Q: The target is a glutaredoxin domain-containing protein from Candidatus Schekmanbacteria, possibly one domain of a longer protein. The binder is an antibody Fv, one heavy and one light variable domain.
Target sequence: MNYDGILFLLRNDKKFCPNCEELRSIWLQNNLSKKIEIKHIDWEDRSEVIKALGEKGCPQFQILTDDKIPGIEVKEYNRNRYLTSVYDISLWWNKKYGAPVRASKE
Starting binder: VH: EVQLVESGGGVVQPGGSLRLSCVASGFTSKDDGMNWVRQAPGKGLEWVAFVYYGNRFIYYAESVRGRFTISRDDSKNTVFLQMDSLRPEDTAIYYCAKTLFDSESGRIYFVLDHWGQGTLVTVSS VL: QSALTQPASVSGSPGQSITISCTGTTSDIEYSGFFSWYQQHPGKAPKAIIFDVSKRPSGISNRFSGSKFGNTASLTISGLQAEDEADYYCAAYTFVSPNLFGGGTKVTVL

In silico complex, binder last:
Amino acid sequence: MNYDGILFLLRNDKKFCPNCEELRSIWLQNNLSKKIEIKHIDWEDRSEVIKALGEKGCPQFQILTDDKIPGIEVKEYNRNRYLTSVYDISLWWNKKYGAPVRASKE
Amino acid sequence: EVQLVESGGGVVQPGGSLRLSCVASGFTSKDDGMNWVRQAPGKGLEWVAFVYYGNRFIYYAESVRGRFTISRDDSKNTVFLQMDSLRPEDTAIYYCAKTLFDSESGRIYFVLDHWGQGTLVTVSS
Amino acid sequence: QSALTQPASVSGSPGQSITISCTGTTSDIEYSGFFSWYQQHPGKAPKAIIFDVSKRPSGISNRFSGSKFGNTASLTISGLQAEDEADYYCAAYTFVSPNLFGGGTKVTVL
Repeated sequence: MNYDGILFLLRNDKKFCPNCEELRSIWLQNNLSKKIEIKHIDWEDRSEVIKALGEKGCPQFQILTDDKIPGIEVKEYNRNRYLTSVYDISLWWNKKYGAPVRASKE
Repeated sequence: EVQLVESGGGVVQPGGSLRLSCVASGFTSKDDGMNWVRQAPGKGLEWVAFVYYGNRFIYYAESVRGRFTISRDDSKNTVFLQMDSLRPEDTAIYYCAKTLFDSESGRIYFVLDHWGQGTLVTVSS
Repeated sequence: QSALTQPASVSGSPGQSITISCTGTTSDIEYSGFFSWYQQHPGKAPKAIIFDVSKRPSGISNRFSGSKFGNTASLTISGLQAEDEADYYCAAYTFVSPNLFGGGTKVTVL
């Protein structure tokens, strides 16, 4: 399976993550399941996302392609390219797949 | 006390459309989700759609995706279900239901802790 | 799509305890911490009786208890009474749905 990226989301078993759910809803409603893999991160165990991307927050989106999209500041950790804001992630998905963009950068 | 009242059900031919409404009262809604759940005659419960406060994010059951649209007008505490391209298998009682928000912890549980009385939709040829 | 599997019916005599099982795939259960049970009497809307596996909403009798082991959740009704005769549904928050319902279990009080 060749994914274009990995979306790291908080598992909503203890705390509710609205940003995670916003991206999950875009991912589901725009048929991105064959393009983007979702990995669930436990509230108490952030080790997988920290190892991959160097930050414990969720959501995070790791880019696995060479795509360069103007206007998006891509972060890097151990040669892994990634985005951490819902706006930047949804914009990347918009430019690549035509999915909706979050209206606010906040 | 939370109260949910559905309306807009009726009889429609296959391929037709209906718009359901659910008026909510008795709660603060800034961090809640509203749902439609249906029950065909003699059958079990089937979740249909979910919308979060401010229409921020929405989920649909696969069986209705592309045909049904959920939305909410938070200024009127009203949730809508626009049902297009209706089929006989959409015949059911449609309930409006509220997701539990715990204001003390700030946690949303996905349990449906309040339900309306339901409104009947019949799709017959 | 994954389904939550419940027995079609369970029966018991007044005063007995009964248990209703609810089994999903491992991914459906392991994803969700929001496992719930609903009671529905004929002609009425469903009512939540258990949420978050084992918690009871206000006003729900302590005769109702919930638990989970592996990929199976259980609802236990102790001290069975005639008014417990109803349909019971389990539900879970899953990867693709905020509420996936089981097929329902009819409880009969003999």
What does the site look like?

A: It combines a helical stretch, from Pro18 to Gln29, with the loop before it, Asn12 to Phe16. Phe16 is a greasy landmark, Glu21 and Glu22 are acidic, and Lys14, Lys15 and Arg24 are basic. Binder residues carry H: or L: for their chain, numbered sequentially along it; target residues have no prefix. Everything said here about structure and binding is computed, and no laboratory measurement stands behind it. In the starting model, H:Tyr52 and H:Phe57 rest on Phe16, H:Arg56 forms a salt bridge with Glu22, H:Tyr59 hydrogen-bonds to Glu21, and L:Tyr31 reaches Arg24 and His40.

Q: Round one is L:tyrosine 31 to isoleucine, in CDR-L1. What should this mutation do to binding strength, if anything?

A: Probably nothing: it is predicted to match the starting design, which stays the best design so far. Tyrosine hydrogen-bonds to Arg24 and lies against Arg24 and His40; isoleucine has no steady contact. Those contacts therefore seem, by inference, to add little here.

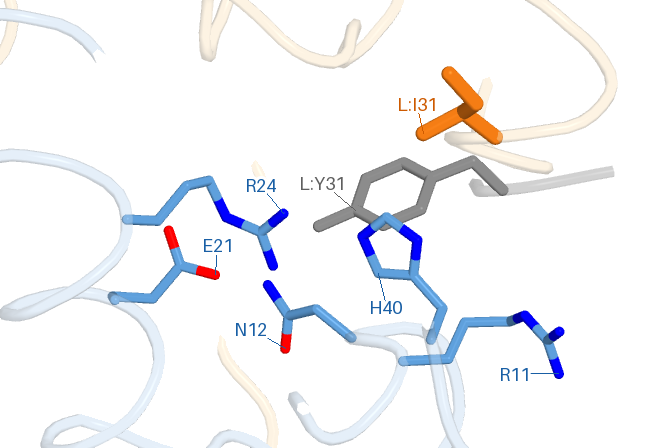
L:tyrosine 31 to isoleucine, with the old side chain gray, the new one orange and target residues including Arg24 and His40 blue. The close-ups each come from a single predicted structure, whose polar contacts are dashed; the text counts only contacts that most of the models share.

Q: Next, L:isoleucine 29 to valine in CDR-L1 together with L:phenylalanine 95 to leucine in CDR-L3. Beneficial, detrimental or neutral?

A: Beneficial, by prediction, so both mutations are carried forward. Position 29 has no steady target contact before or after. Phenylalanine 95 sits against Trp27, Ile38 and His40, while leucine moves to Arg24, touching it and hydrogen-bonding through its backbone. The contacts don't show why that exchange should pay, or which mutation matters.

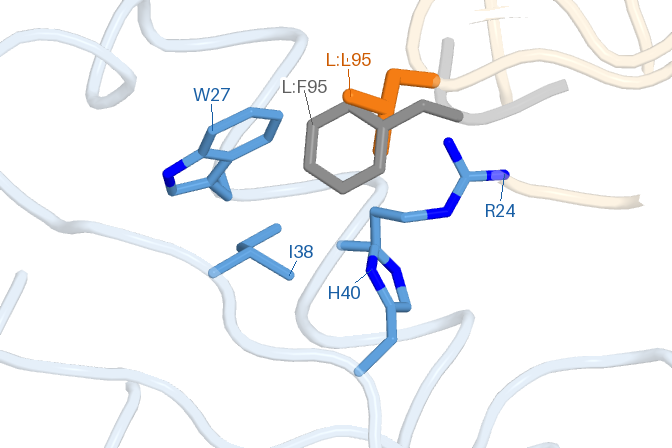
L:phenylalanine 95 to leucine, near Arg24, Trp27, Ile38 and His40.

Q: Now H:isoleucine 108 to arginine, in CDR-H3. Is this version a better binder than the best design so far?

A: No, the two are predicted to be on par, and isoleucine stays. Both side chains rest on Phe16. Arginine's long chain can presumably cover that ring as well as isoleucine does, with its charge finding no partner.

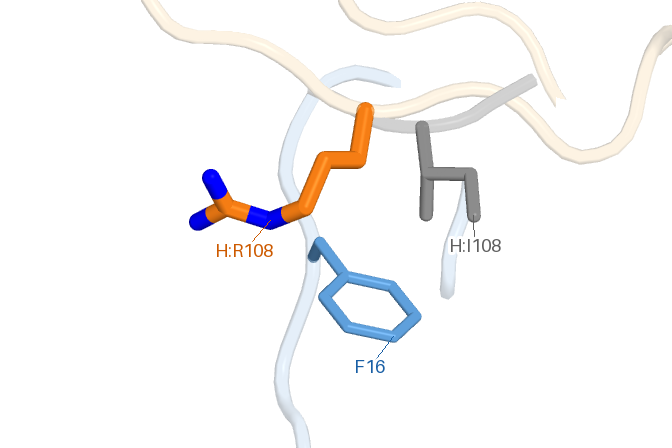
H:isoleucine 108 to arginine, beside Phe16.

Q: What would L:tyrosine 31 to serine plus L:leucine 95 to glycine do to binding strength?

A: Probably weaken it greatly; neither is kept. Before the change, L:Tyr31 contacts Arg11, Arg24 and His40, and L:Leu95 contacts Arg24. The model can't place the double mutant reliably, so its new contacts are unknown. Shrinking two neighbouring contact residues at once may strip away too much surface, but the round can't divide the blame.

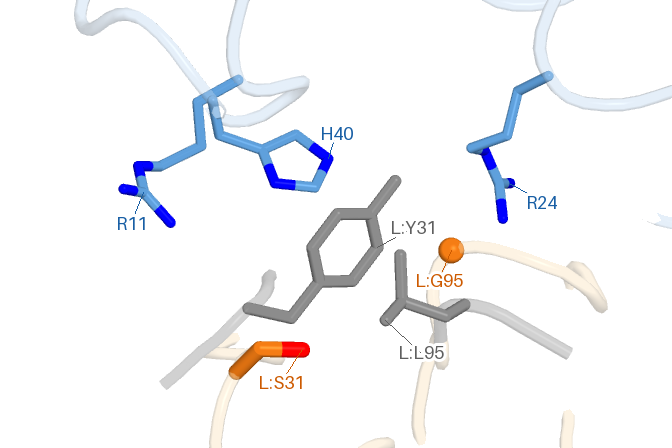
L:tyrosine 31 to serine and L:leucine 95 to glycine, laid onto the earlier design's pose, near Arg11, Arg24 and His40.

Q: Back to CDR-H3, with H:isoleucine 108 to proline. Which label fits?

A: Beneficial, by prediction, and proline is carried forward. This mutation stands alone, so the gain belongs to it. Yet proline touches Phe16 just as isoleucine does. Around it, H:Phe101 gains Phe16 as H:Phe110 loses it, and H:Phe57 picks up Pro18. The contacts don't clearly explain the benefit.

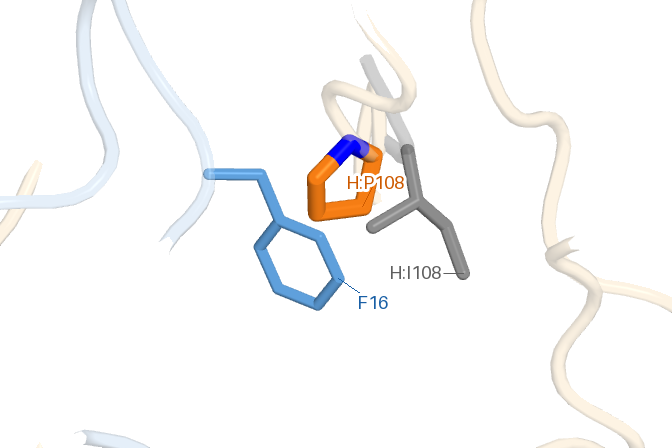
H:isoleucine 108 to proline, beside Phe16.

Q: Take H:tyrosine 59 to leucine in CDR-H2 with H:proline 108 to threonine. Better binder or not?

A: No, it is predicted to be a far poorer binder, and both changes are dropped. Tyrosine 59 hydrogen-bonds to Glu21 and Arg24 and lies against Arg24, Ser25 and Leu28; leucine keeps only Ser25. Threonine 108 still touches Phe16. Leucine's lack of a polar group is a likely part of the loss, though the mutations came as a pair.

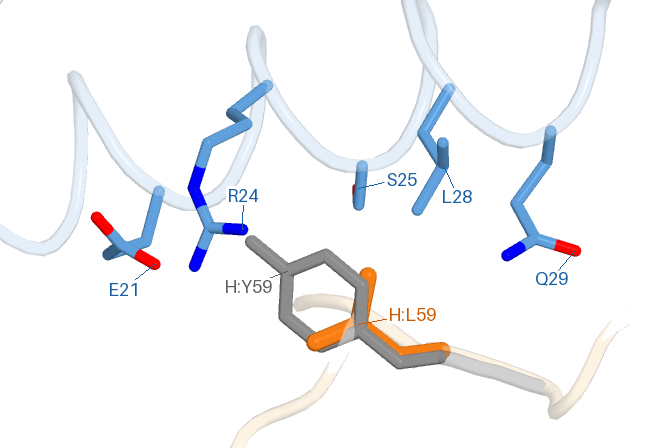
H:tyrosine 59 to leucine, near Glu21, Arg24, Ser25, Leu28 and Gln29.

Q: And H:phenylalanine 57 to isoleucine in CDR-H2 with H:proline 108 to phenylalanine: what happens to binding strength?

A: It probably falls sharply, so neither is kept. Phenylalanine 57 spans Phe16, Pro18, Glu21 and Glu22, and proline 108 touches Phe16. The mutant has no trustworthy modelled placement, so its contacts can't be compared. Losing the aromatic ring at 57 may contribute, but the pair hides each share.

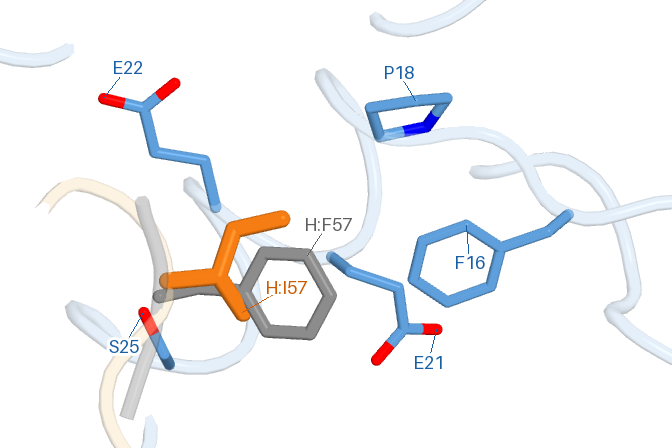
H:phenylalanine 57 to isoleucine, near Phe16, Pro18, Glu21, Glu22 and Ser25.

Q: Label this CDR-H3 pair: H:glycine 106 to lysine and H:phenylalanine 110 to tryptophan.

A: Beneficial, by prediction, and both are carried forward. Position 106 only grazes Phe16, before and after. Phenylalanine 110 has no steady contact, whereas tryptophan comes lightly against Asn12 and Glu21. The larger ring may simply reach further, but such faint contacts explain little, and the credit can't be split.

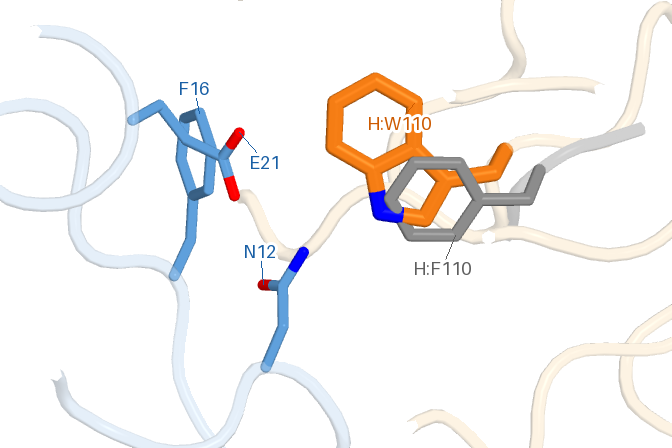
H:phenylalanine 110 to tryptophan, near Asn12, Phe16 and Glu21.

Q: In CDR-H2, H:arginine 56 to lysine comes with H:isoleucine 58 to threonine. Is that the better binder?

A: No, it is predicted to be the poorer one, and the best design so far stands. Lysine keeps Pro18, the hydrogen bond to Asn19 and the salt bridge with Glu22, but loses arginine's packing against Glu22 and sits near the like-charged Arg102. Threonine gains a backbone hydrogen bond to Gln29, while nearby H:Tyr59 lets go of Arg24. Positive charge at 56 alone is evidently not enough to hold the level, though either mutation could be at fault.

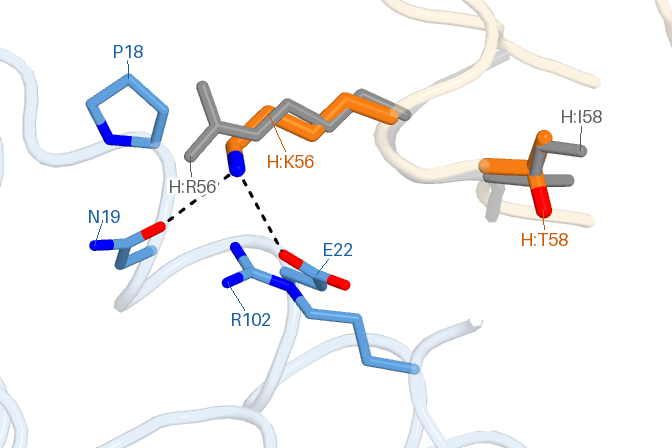
H:arginine 56 to lysine and H:isoleucine 58 to threonine, near Pro18, Asn19, Glu22 and Arg102.

Q: What would H:phenylalanine 57 to tryptophan with L:serine 32 to alanine, in CDR-L1, do to binding strength?

A: Probably weaken it greatly; both are dropped. Phenylalanine 57 touches Phe16, Glu21 and Glu22. Tryptophan keeps these and adds Pro18 and Ser25, but H:Arg56 loses its packing against Pro18 and Glu22. The bulkier ring may crowd its neighbour. Alanine 32 gives up only a glancing contact with Asp13, and the two effects aren't separated.

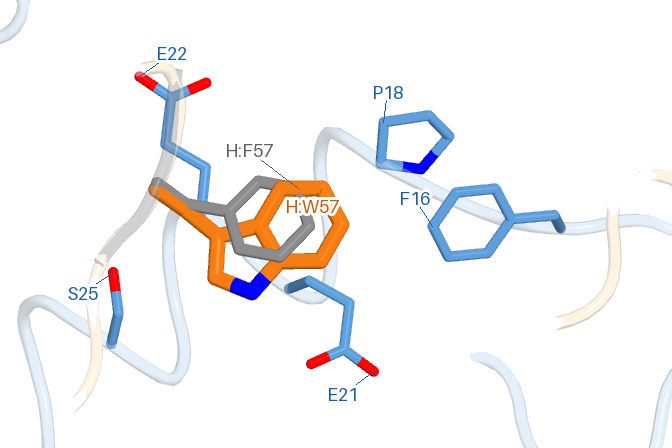
H:phenylalanine 57 to tryptophan, near Phe16, Pro18, Glu21, Glu22 and Ser25.

Q: Choose a label for H:tyrosine 52 to tryptophan in CDR-H2 with H:lysine 106 to methionine.

A: Neutral, by prediction, so tyrosine and lysine stay. Either aromatic at 52 rests on Phe16, and either side chain at 106 just brushes it. Like seems to replace like at 52, and the charge at 106 has no evident partner.

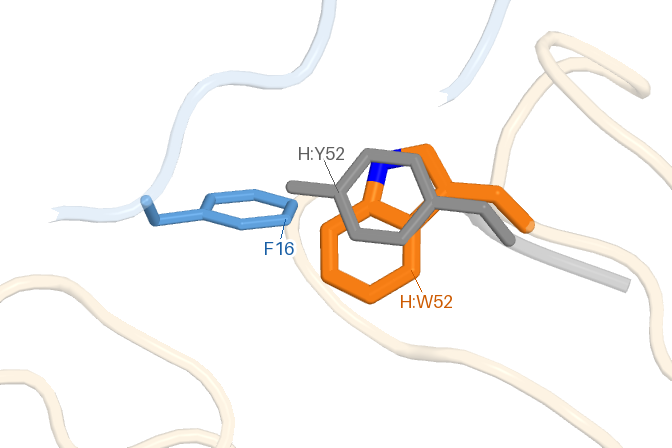
H:tyrosine 52 to tryptophan, beside Phe16.

Q: H:phenylalanine 57 to isoleucine is paired here with L:tyrosine 93 to arginine, in CDR-L3. A better binder than the best so far?

A: No, a poorer one is predicted, and neither is kept. Isoleucine gains Pro18 and holds Glu21 and Glu22, but loses Phe16. At 93, tyrosine's hydrogen bonds to Glu21 and Arg24 give way to a salt bridge with Glu21, with Arg24's like charge close by. H:Arg56 also loses Pro18 and Asn19. The missing aromatic contact with Phe16 is a plausible cause, not an isolated one.

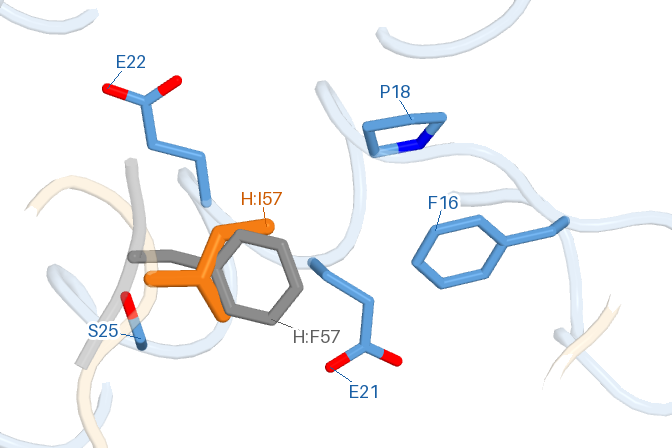
H:phenylalanine 57 to isoleucine, near Phe16, Pro18, Glu21, Glu22 and Ser25.

Q: Now L:tyrosine 93 to arginine with H:arginine 107 to glutamate, in CDR-H3. What happens to binding strength?

A: It probably increases, and both are carried forward. Arginine 107 lies against Lys14, a like-charged neighbour; glutamate instead forms a salt bridge with Lys15 and also touches Trp43. Arginine 93 again pairs with Glu21 near Arg24, and now rests on Asn12 and Asp13. Matching opposite charges is the likely theme, though the shares are unknown.

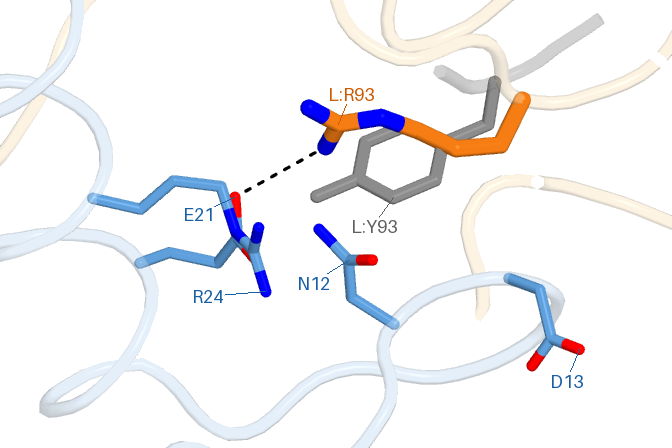
L:tyrosine 93 to arginine, near Asn12, Asp13, Glu21 and Arg24.

Q: Label H:glutamate 107 to glutamine with H:proline 108 to alanine.

A: Detrimental, by prediction, so glutamate and proline stay. Glutamine still hydrogen-bonds to Lys15 but loses the salt bridge and Trp43. Alanine keeps the backbone hydrogen bonding and contact with Phe16 but loses Pro18. Lost charge and lost surface both fit the result, and the pair can't rank them.

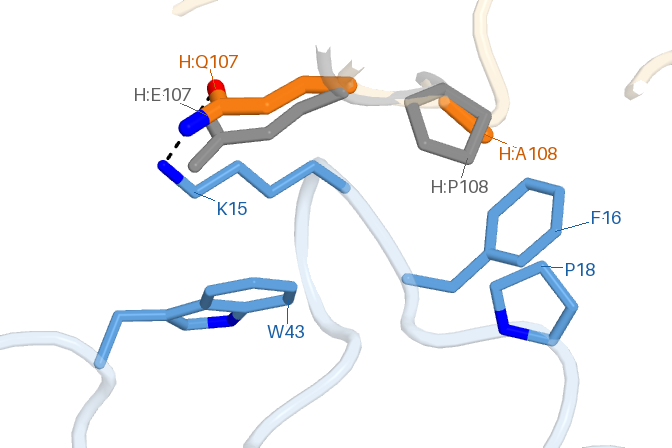
H:glutamate 107 to glutamine and H:proline 108 to alanine, near Lys15, Phe16, Pro18 and Trp43.

Q: Which design comes out best overall?

A: The one from the glutamate 107 and arginine 93 round, predicted to bind far better than the start. It carries L:Val29, L:Arg93, L:Leu95, H:Lys106, H:Glu107, H:Pro108 and H:Trp110.
Final binder: VH: EVQLVESGGGVVQPGGSLRLSCVASGFTSKDDGMNWVRQAPGKGLEWVAFVYYGNRFIYYAESVRGRFTISRDDSKNTVFLQMDSLRPEDTAIYYCAKTLFDSESKEPYWVLDHWGQGTLVTVSS VL: QSALTQPASVSGSPGQSITISCTGTTSDVEYSGFFSWYQQHPGKAPKAIIFDVSKRPSGISNRFSGSKFGNTASLTISGLQAEDEADYYCAARTLVSPNLFGGGTKVTVL

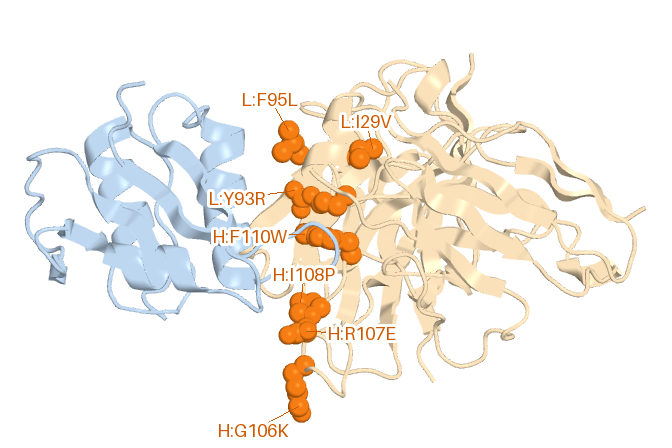
The whole final complex, with the target pale blue, the binder pale orange and side chains that differ from the start as orange spheres.

Q: So what does this target want from a binder?

A: The predictions favor an aromatic cluster over Phe16. Phenylalanine suits H:57: isoleucine and tryptophan fared worse there, though always alongside another mutation. At H:52, tyrosine and tryptophan look interchangeable. H:Trp110 touches Asn12, Lys14, Phe16 and Glu21 in the final model.

Charges should face their opposites: H:Glu107 toward Lys15, H:Arg56 toward Glu22, and L:Arg93 toward Glu21, the last with some doubt, since it appears in one losing pair and one winning pair. H:Tyr59 offers both ring and polarity beside Glu21. Proline is favored at H:108, where it alone beat isoleucine, for reasons the contacts leave open.

What to avoid, as far as paired mutations can tell, is leucine at H:59, an uncharged side chain at H:107, and shrinking L:31 and L:95 together. L:Tyr31 on its own looked replaceable by isoleucine, at least in the starting design.